Side-chain replacements in a nanobody against a Burkholderiales response regulator

The target, a response regulator from Burkholderiales or possibly one domain of it: MYDSINFDVFDNKQMTLPRILVVEDNPDSLFLAAEILRTLGYDVDTAESGELALKQLSANPRDILFTDVSLPGMSGIDLARAAHAQYPTLRIIFATGYGDTLTRSLDFAAATIRKPYDLDQLQAALAG

The starting binder, a nanobody (VHH): EVQLVESGGGLVQAGGSLRLSCAASGFTVSDDVMTWYRQAPGKEREWVAAITEGDETFYADSVKGRFTISRDNSKNTVYLQMNSLKPEDTAVYYCNVRLERGPSGSDYYWGQGTQVTVSS

This is the structural model for those sequences.
């Protein structure tokens, strides 16, 4: 019998690399955030609104929702609440200009990263 | 021309029910995410519910289990069934769609709203 340690066991940690949805209404900021994350090796999809993000989540499962708080229409807080209710294992990371501008209670854990953020801050939030 | 017309609001006692309608023209409700929002006097507009073109539904925590969003594609209409109404549900209710309309982005379209008043 050959060694029962196979590529699947060895690859499980590699196969769990998070799939990220980035939500940001400013196209330049969205492009930059997506490119940084792709350079780090993540599978990244993007949305310019909370409504489009819900559509994309329903079509393609994600592991991380990385969203601005300030979005037109549906806010990033509204998006996160709706997404968490439907996808309880989805990890939520907020990008905010005020660090702790989230004044409403959240029933779930979420990371917050203050803009402008550097690469170390982003990697720490993703590792979370 | 894109239009959204809400109807079905009114005065109802706590514990009662109402069904709101959002009749759409100028686009097809089954092709986009349709959303309900509400705004109480002196408060910010808050998101209530959404339905995707794939019929997946999403609800704000404050209405989950009491409200149901749905649509009837043959009437190009979206509904919000509101049960077990509370005074806190008193607001103007708006339906909304975001449509891709230009080379640089998309436009949000809102109806004029329908008033819901829940008395204790």
């Amino acid at each position: 019998m050959y060694d029962s340690i196979n590529f699947d066991v060895f690859d499980n940690k590699q196969m769990t690399l998070p799939r990220i949805l980035v939500v940001e209404d400013n196209p330049d900021s969205l492009f930059l955030a997506a490119e940084i994350l792709r350079t780090l090796g993540y599978d990244v999809d993007t949305a310019e609104s909370g409504e489009l993000a819900l559509k994309q989540l329903s079509a393609n499962p994600r592991d991380i929702l990385f969203t601005d708080v300030s979005l037109p229409g549906m806010s990033g807080i509204d998006l996160a609440r709706a997404a968490h209710a439907q996808y309880p294992t989805l990890r939520i990371i907020f990008a905010t200009g005020y660090g702790d501008t989230l004044t409403r209670s959240l029933d779930f854990a979420a990371a917050t990263i203050r803009k402008p953020y550097d690469l170390d801050q982003l990697q720490a939030a993703l590792a979370g | 021309e894109v239009q959204l017309v809400e109807s079905g609001g009114g005065l109802v006692q706590a514990g009662g029910s109402l069904r709101l309608s959002c009749a759409a023209s100028g686009f097809t409700v089954s092709d986009d995410v349709m959303t309900w929002y509400r705004q109480a006097p002196g408060k910010e507009r808050e998101w209530v519910a959404a339905i995707t073109e794939g019929d997946e539904t999403f609800y704000a925590d404050s209405v989950k289990g009491r409200f149901t969003i749905s649509r009837d594609n043959s009437k190009n209409t979206v509904y919000l069934q509101m049960n077990s109404l509370k005074p806190e549900d008193t607001a103007v209710y708006y339906c909304n769609v975001r449509l891709e309309r230009g080379p640089s982005g998309s436009d949000y379209y809102w109806g004029q709203g329908t008033q819901v008043t829940v008395s204790s």

Residues are numbered sequentially along each chain, without an antibody numbering scheme. The site spans the target's helical residues E51, L52, L54, K55, Q56 and S58, a second helical stretch from D78 to Q86, and nearby strand and loop residues, including T46 to S49, P72 to M74, and Y87.

At the start, binder Y37 in the framework and Y108 in CDR3 hydrogen-bond to target E51. Binder W47 lies against target M74, D78 and A82, and binder F58 against target L54, A82 and Q86. Binder E53, D61 and R98 form salt bridges with target K55, R81 and E48, respectively.

All structures and shifts in binding described here are computed, and none has been checked by experiment. Each step is made on, and compared with, the working design, meaning the best one so far.

Q: What does T52V/E56V/G105S do to the starting design?

A: The result is expected to be a much stronger binder. In CDR2, T52 only grazes the target, whereas V52 rests against target L54 and K55. Binder V56 keeps the contact with target S58 but gives up the glutamate's hydrogen bond to target Y87. In CDR3, S105 just reaches target E48, and elsewhere the backbone of binder D31 gains a hydrogen bond to target K55. Valine plausibly suits the leucine and the lysine's hydrocarbon stem, although no replacement can be credited separately. All three are carried forward.

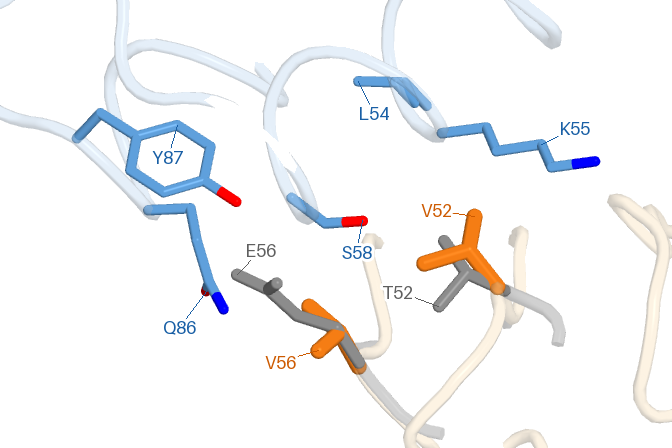
E56V and T52V near target L54, K55, S58, Q86 and Y87, with old side chains in gray, new ones in orange and target residues in blue. These views use one predicted model apiece and draw its polar contacts as dashes; a bond that most other predictions lack is treated as absent in the text.

Q: How does R98L, in CDR3, affect the complex?

A: It is predicted to stabilize the complex. In the working design, binder R98 lies against target S49 and L52 and no longer shows its initial salt bridge. Leucine keeps only the L52 contact. A compact nonpolar side chain probably matches that hydrophobic neighbor better than a long, charged one with no partner. The working design takes on L98.

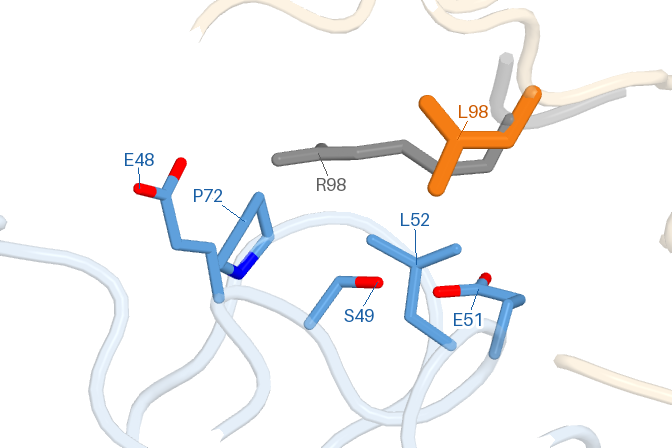
R98L beside target E48, S49, E51, L52 and P72.

Q: What follows from E53D/S106G?

A: The pair is computed to be favorable. Binder E53 in CDR2 by now only brushes target K55 and S58, while the shorter D53 sits against K55 and forms a salt bridge. Position 106 in CDR3 skims target L52 as either residue. Binder E100 also gains a salt bridge to target K55, and the backbone of binder P103 a hydrogen bond to target Q56. Better charge pairing and a more flexible loop may both contribute. Both replacements are kept.

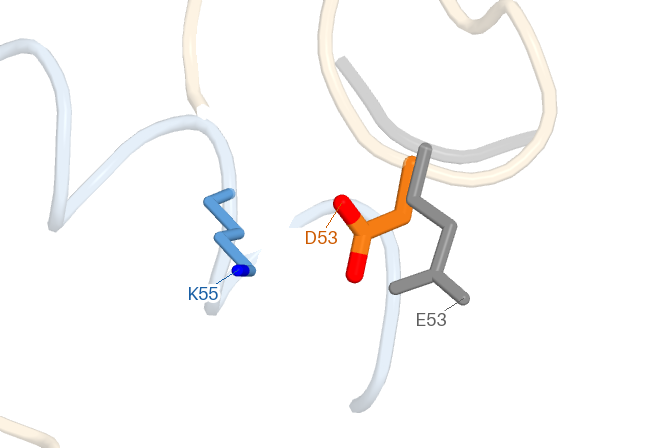
E53D next to target K55.

Q: How does T35S, in CDR1, fare?

A: Predicted binding is about the same. Threonine and serine both make only marginal contact with target E51, so the lost methyl group seems to matter little, even though binder Y37 gains contact with target M74. The working design keeps T35.

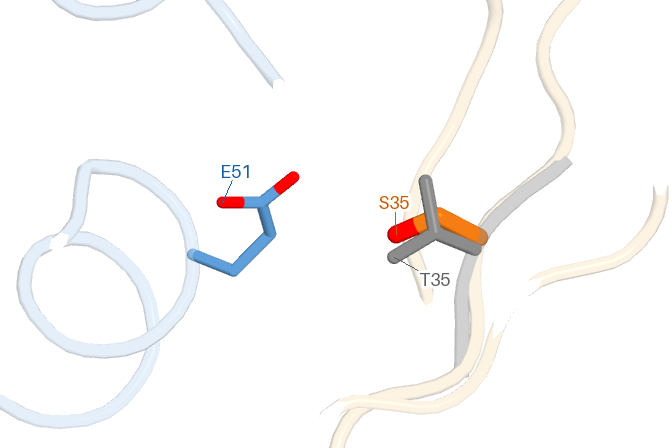
T35S next to target E51.

Q: What is the effect of D31E/V33S/L98S?

A: This variant is expected to be a weaker binder. Position 31 in CDR1 bonds to target K55 through its backbone, which glutamate preserves. Binder V33 fits against target E51 and K55, and binder L98 against target L52, but the serines hardly reach these residues. Lost nonpolar contact along the helix is the likely cost, and the set is dropped.

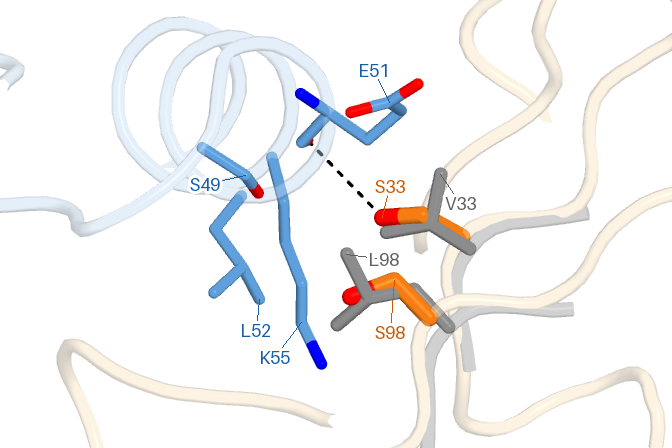
V33S and L98S with target S49, E51, L52 and K55.

Q: What happens with T35I/P103F/S105F?

A: The combination is predicted to destabilize the complex greatly. Binder I35 makes fuller contact with target E51, and F105 lies against target E48 as the serine does. Binder F103, however, has no lasting contact, and the backbone hydrogen bond to target Q56 is gone. Removing proline may unsettle CDR3, or the added bulk may fit poorly; this step cannot separate the causes. None is kept.

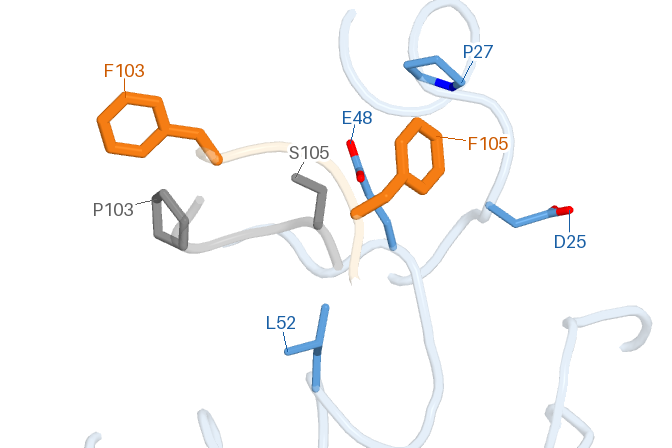
S105F and P103F with target D25, P27, E48 and L52.

Q: How does V33A/T57Y/L98Y compare with the working design?

A: It is computed to be unfavorable. Binder A33 still meets target E51 but no longer reaches K55, while binder Y98 adds target S49 to its contact with L52. Position 57 in CDR2 stays at the fringe of target Q86. The salt bridge from binder D61 to target R81 also disappears. The losses may outweigh what the tyrosines add, and the set is discarded.

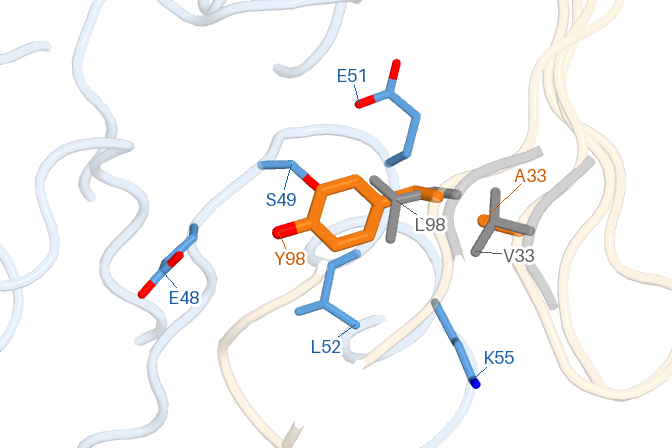
L98Y and V33A with target E48, S49, E51, L52 and K55.

Q: What does V33L/S105Y do?

A: A weaker binder is expected. Binder L33 touches target L52 as well as E51 and K55, and binder Y105 retains the contact with target E48. No contact is lost, so the contacts do not explain the result; touching more of the target is no guarantee of a better fit. The working design is unchanged.

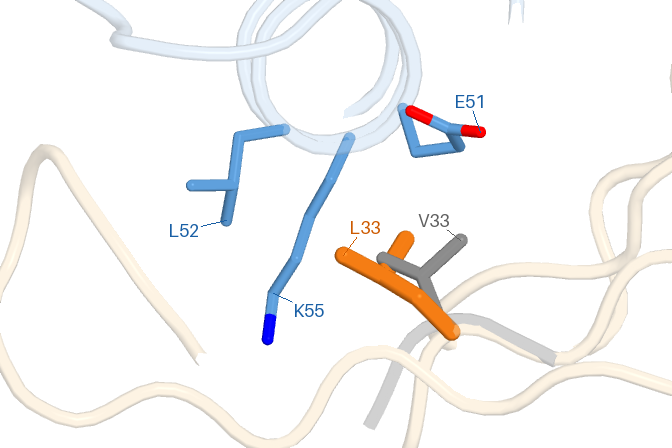
V33L beside target E51, L52 and K55.

Q: What comes of V33A/V56M/Y108W?

A: Together they are predicted to destabilize the complex. Binder W108 covers target S49, E51, P72 and G73, but lacks the tyrosine's hydrogen bonds to E51 and the P72 backbone. Binder A33 loses target K55 and scarcely meets E51, while binder M56 extends to target Q86. Either the missing hydroxyl or the smaller residue at 33 could be responsible. The set is not adopted.

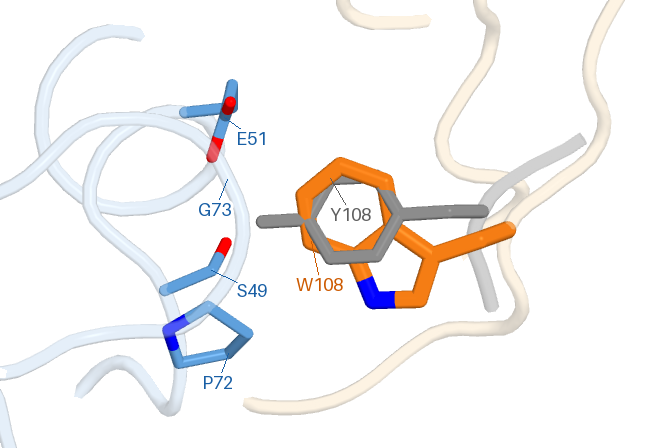
Y108W among target S49, E51, P72 and G73.

Q: How does the complex respond to L98N/G106D?

A: The pair is computed to be unfavorable. Binder N98 stays against target L52 and adds a hydrogen bond to target S49, but binder D106 brings a negative charge close to target E48. Target K55 also loses its salt bridge with binder D53 and its close packing with binder D53 and E100. Charge repulsion and a looser hold on the lysine are plausible causes. Neither replacement is kept.

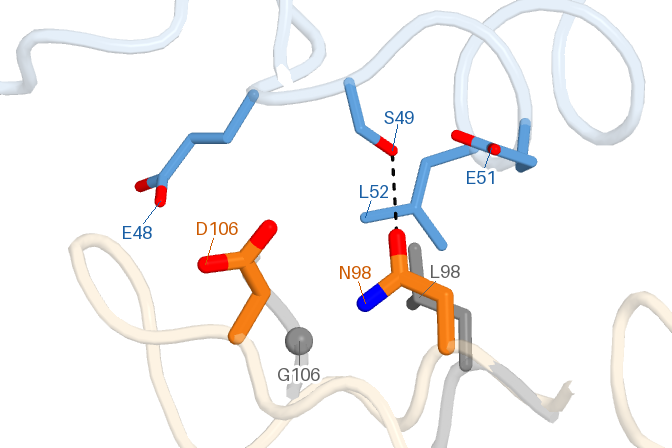
L98N and G106D with target E48, S49, E51 and L52.

Q: What is the outcome of F58I, in CDR2?

A: The variant is expected to be a much weaker binder. The ring of binder F58 spans target L54, A82, Q86 and Y87, whereas isoleucine reaches only L54 and A82. Binder W47, V52 and V56 also lose contact with target A82, K55 and S58, respectively. Hydrophobicity alone appears insufficient here, and the broad ring may help seat its neighbors. F58 stays.

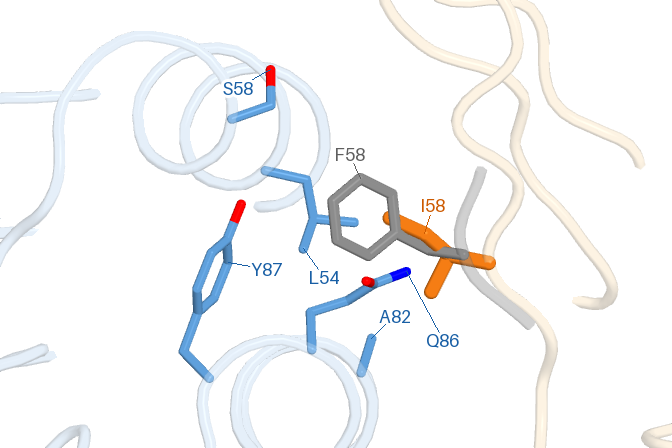
F58I among target L54, S58, A82, Q86 and Y87.

Q: What does G102T/Y108T, in CDR3, change?

A: It is computed to be roughly neutral. Binder position 102 makes no lasting contact as either residue. Binder T108 gives up all of the tyrosine's interactions with target E51, P72 and G73, and binder D53 and E100 lose packing against target K55 and L52, respectively. The contacts do not explain why these losses are tolerated. The pair is not carried forward.

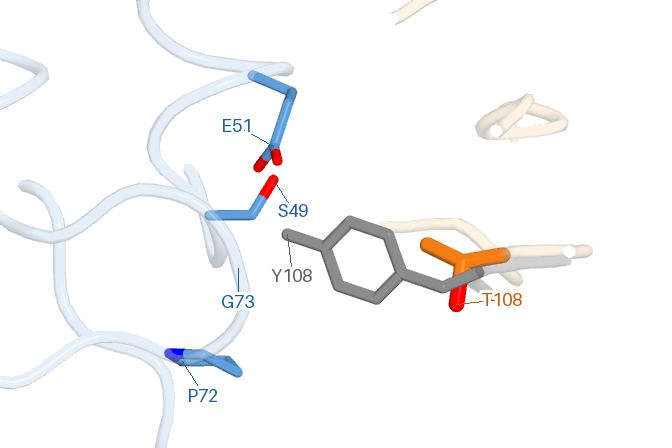
Y108T with target S49, E51, P72 and G73.

Q: What does Y108T do by itself?

A: It is predicted to destabilize the complex severely. The hydrogen bonds and packing around target E51, P72 and G73 vanish again. This time binder P103 and S104 also lose their hydrogen bonds to target Q56 and T46, respectively, suggesting that the tyrosine helps position CDR3. Comparison with the previous step implies that G102T can compensate, perhaps through loop shape, since it has no steady contact of its own. The working design retains Y108.

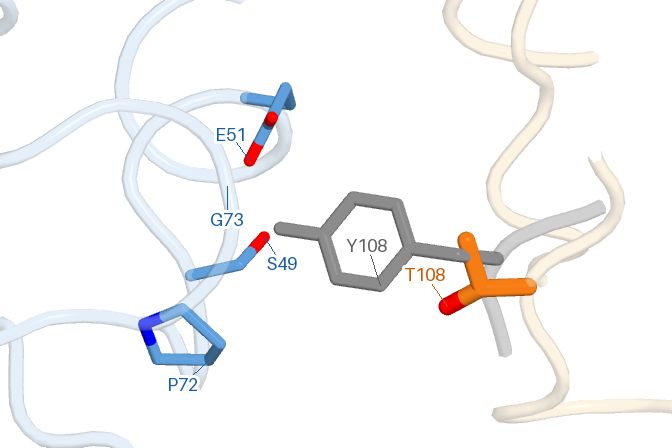
Y108T beside target S49, E51, P72 and G73.

Q: How does E100R/S105V fare?

A: It is expected to give a weaker binder. Binder E100 lies against target L52 and K55 and forms a salt bridge with the lysine, whereas R100 merely grazes target E48. Binder V105 keeps the contact with E48, but the CDR3 hydrogen bonds to target Q56 and T46 are lost. Reversing a charge beside the lysine is a likely cause, though it is not tested alone. Both are set aside.

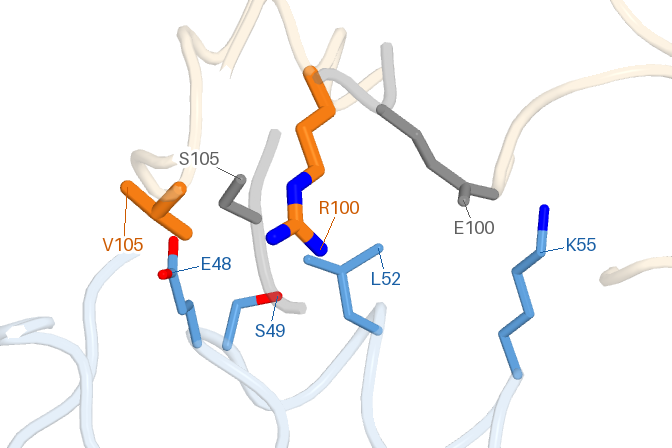
E100R and S105V with target E48, S49, L52 and K55.

Q: What is the effect of S105N?

A: The predicted stability of the complex is essentially unchanged. Asparagine rests against target E48 just as serine does, so one small polar residue seems to stand in for another. The binder keeps S105.

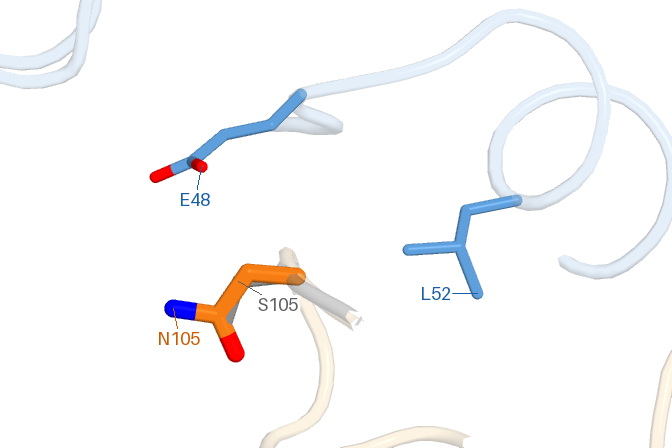
S105N near target E48 and L52.

Q: What happens with F58S?

A: It is computed to be highly unfavorable. The new serine touches only target A82, leaving the ring's contacts with L54, Q86 and Y87 unfilled. Binder W47 and D53 lose packing against target A82 and K55, respectively, and new contacts from binder V56 and S104 do not compensate. As with isoleucine, the likely problem is the missing aromatic surface between the helices. F58 is retained.

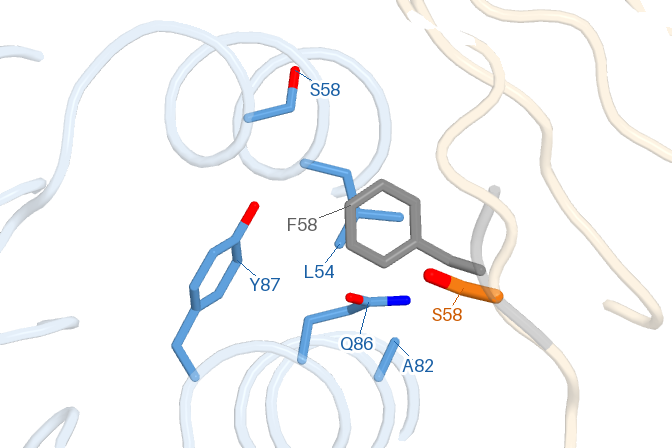
Binder F58S among target L54, S58, A82, Q86 and Y87.

Q: How does S105G compare?

A: It is expected to bind about as well as the working design. Glycine only skims target E48 and L52, which suggests that the serine's closer contact with E48 contributes little. The replacement is not adopted.

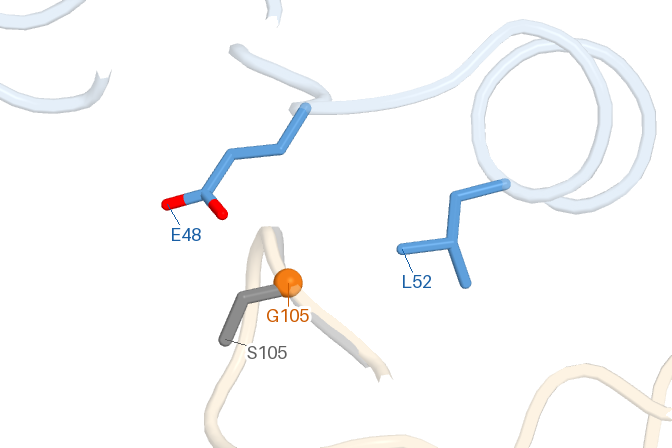
S105G near target E48 and L52.

Q: What follows from S105H?

A: It is computed to make no appreciable difference. Binder H105 adds a hydrogen bond to target E48, and binder L98 and S104 gain contact with target E51 and T46, respectively. The new bond may do little more than replace bonds to water. The working design stays as it is.

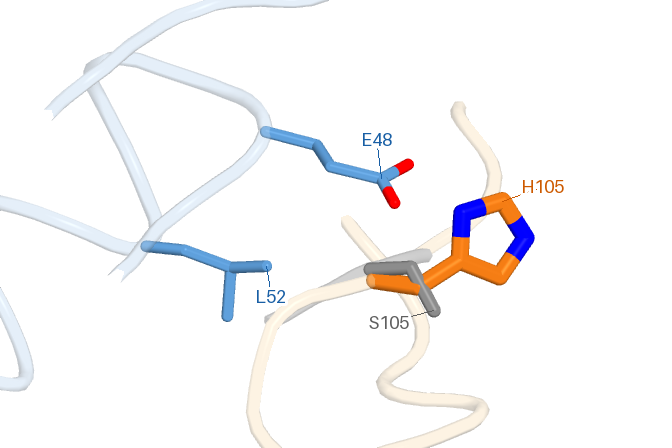
S105H near target E48 and L52.

The best design overall carries T52V/E53D/E56V/R98L/G105S/S106G. It is expected to be a much stronger binder than the starting design, and its interface is predicted with confidence.

Its sequence: EVQLVESGGGLVQAGGSLRLSCAASGFTVSDDVMTWYRQAPGKEREWVAAIVDGDVTFYADSVKGRFTISRDNSKNTVYLQMNSLKPEDTAVYYCNVLLERGPSSGDYYWGQGTQVTVSS

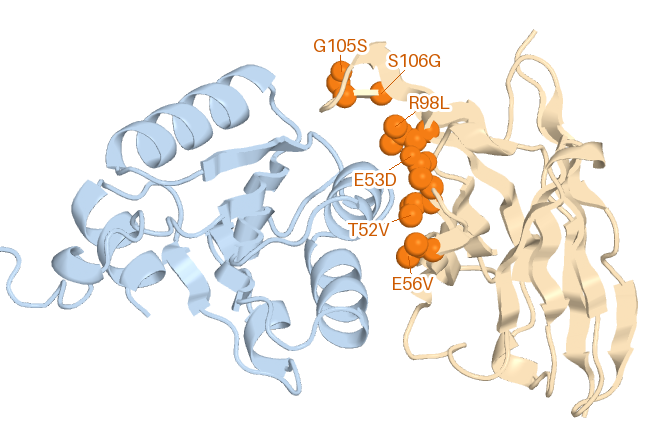
The whole final complex, with the target in pale blue, the binder in pale orange and the side chains that differ from the start as orange spheres.

Against this target, the predictions favor aromatic anchors at binder positions 58 and 108. Phenylalanine at 58 bridges target L54, A82, Q86 and Y87, and tyrosine at 108 both packs and hydrogen-bonds at target E51 and P72. Single replacements at either are very costly in the models, although Y108T is tolerated alongside G102T. Framework residues Y37, W47 and D61 extend the interface to target M74, D78 and R81, but are never varied.

Along the target helix from E51 to S58, the predictions favor moderately sized nonpolar side chains: leucine at binder position 98, supported by a single replacement, and valines at 33, 52 and 56, supported only by combined ones. They also favor acidic residues at binder positions 53 and 100 around target K55, and a CDR3 that keeps P103 and S104 within bonding reach of target Q56 and T46. Binder position 105 accepts serine, asparagine, glycine or histidine about equally.

The clearest things to avoid are losing the ring at binder position 58 and putting threonine at 108 by itself. With less certainty, the predictions also argue against shrinking or enlarging binder V33, placing serine, asparagine or tyrosine at 98, reversing the charge at 100, exchanging P103 for a bulky residue, and putting an acid at 106 near target E48.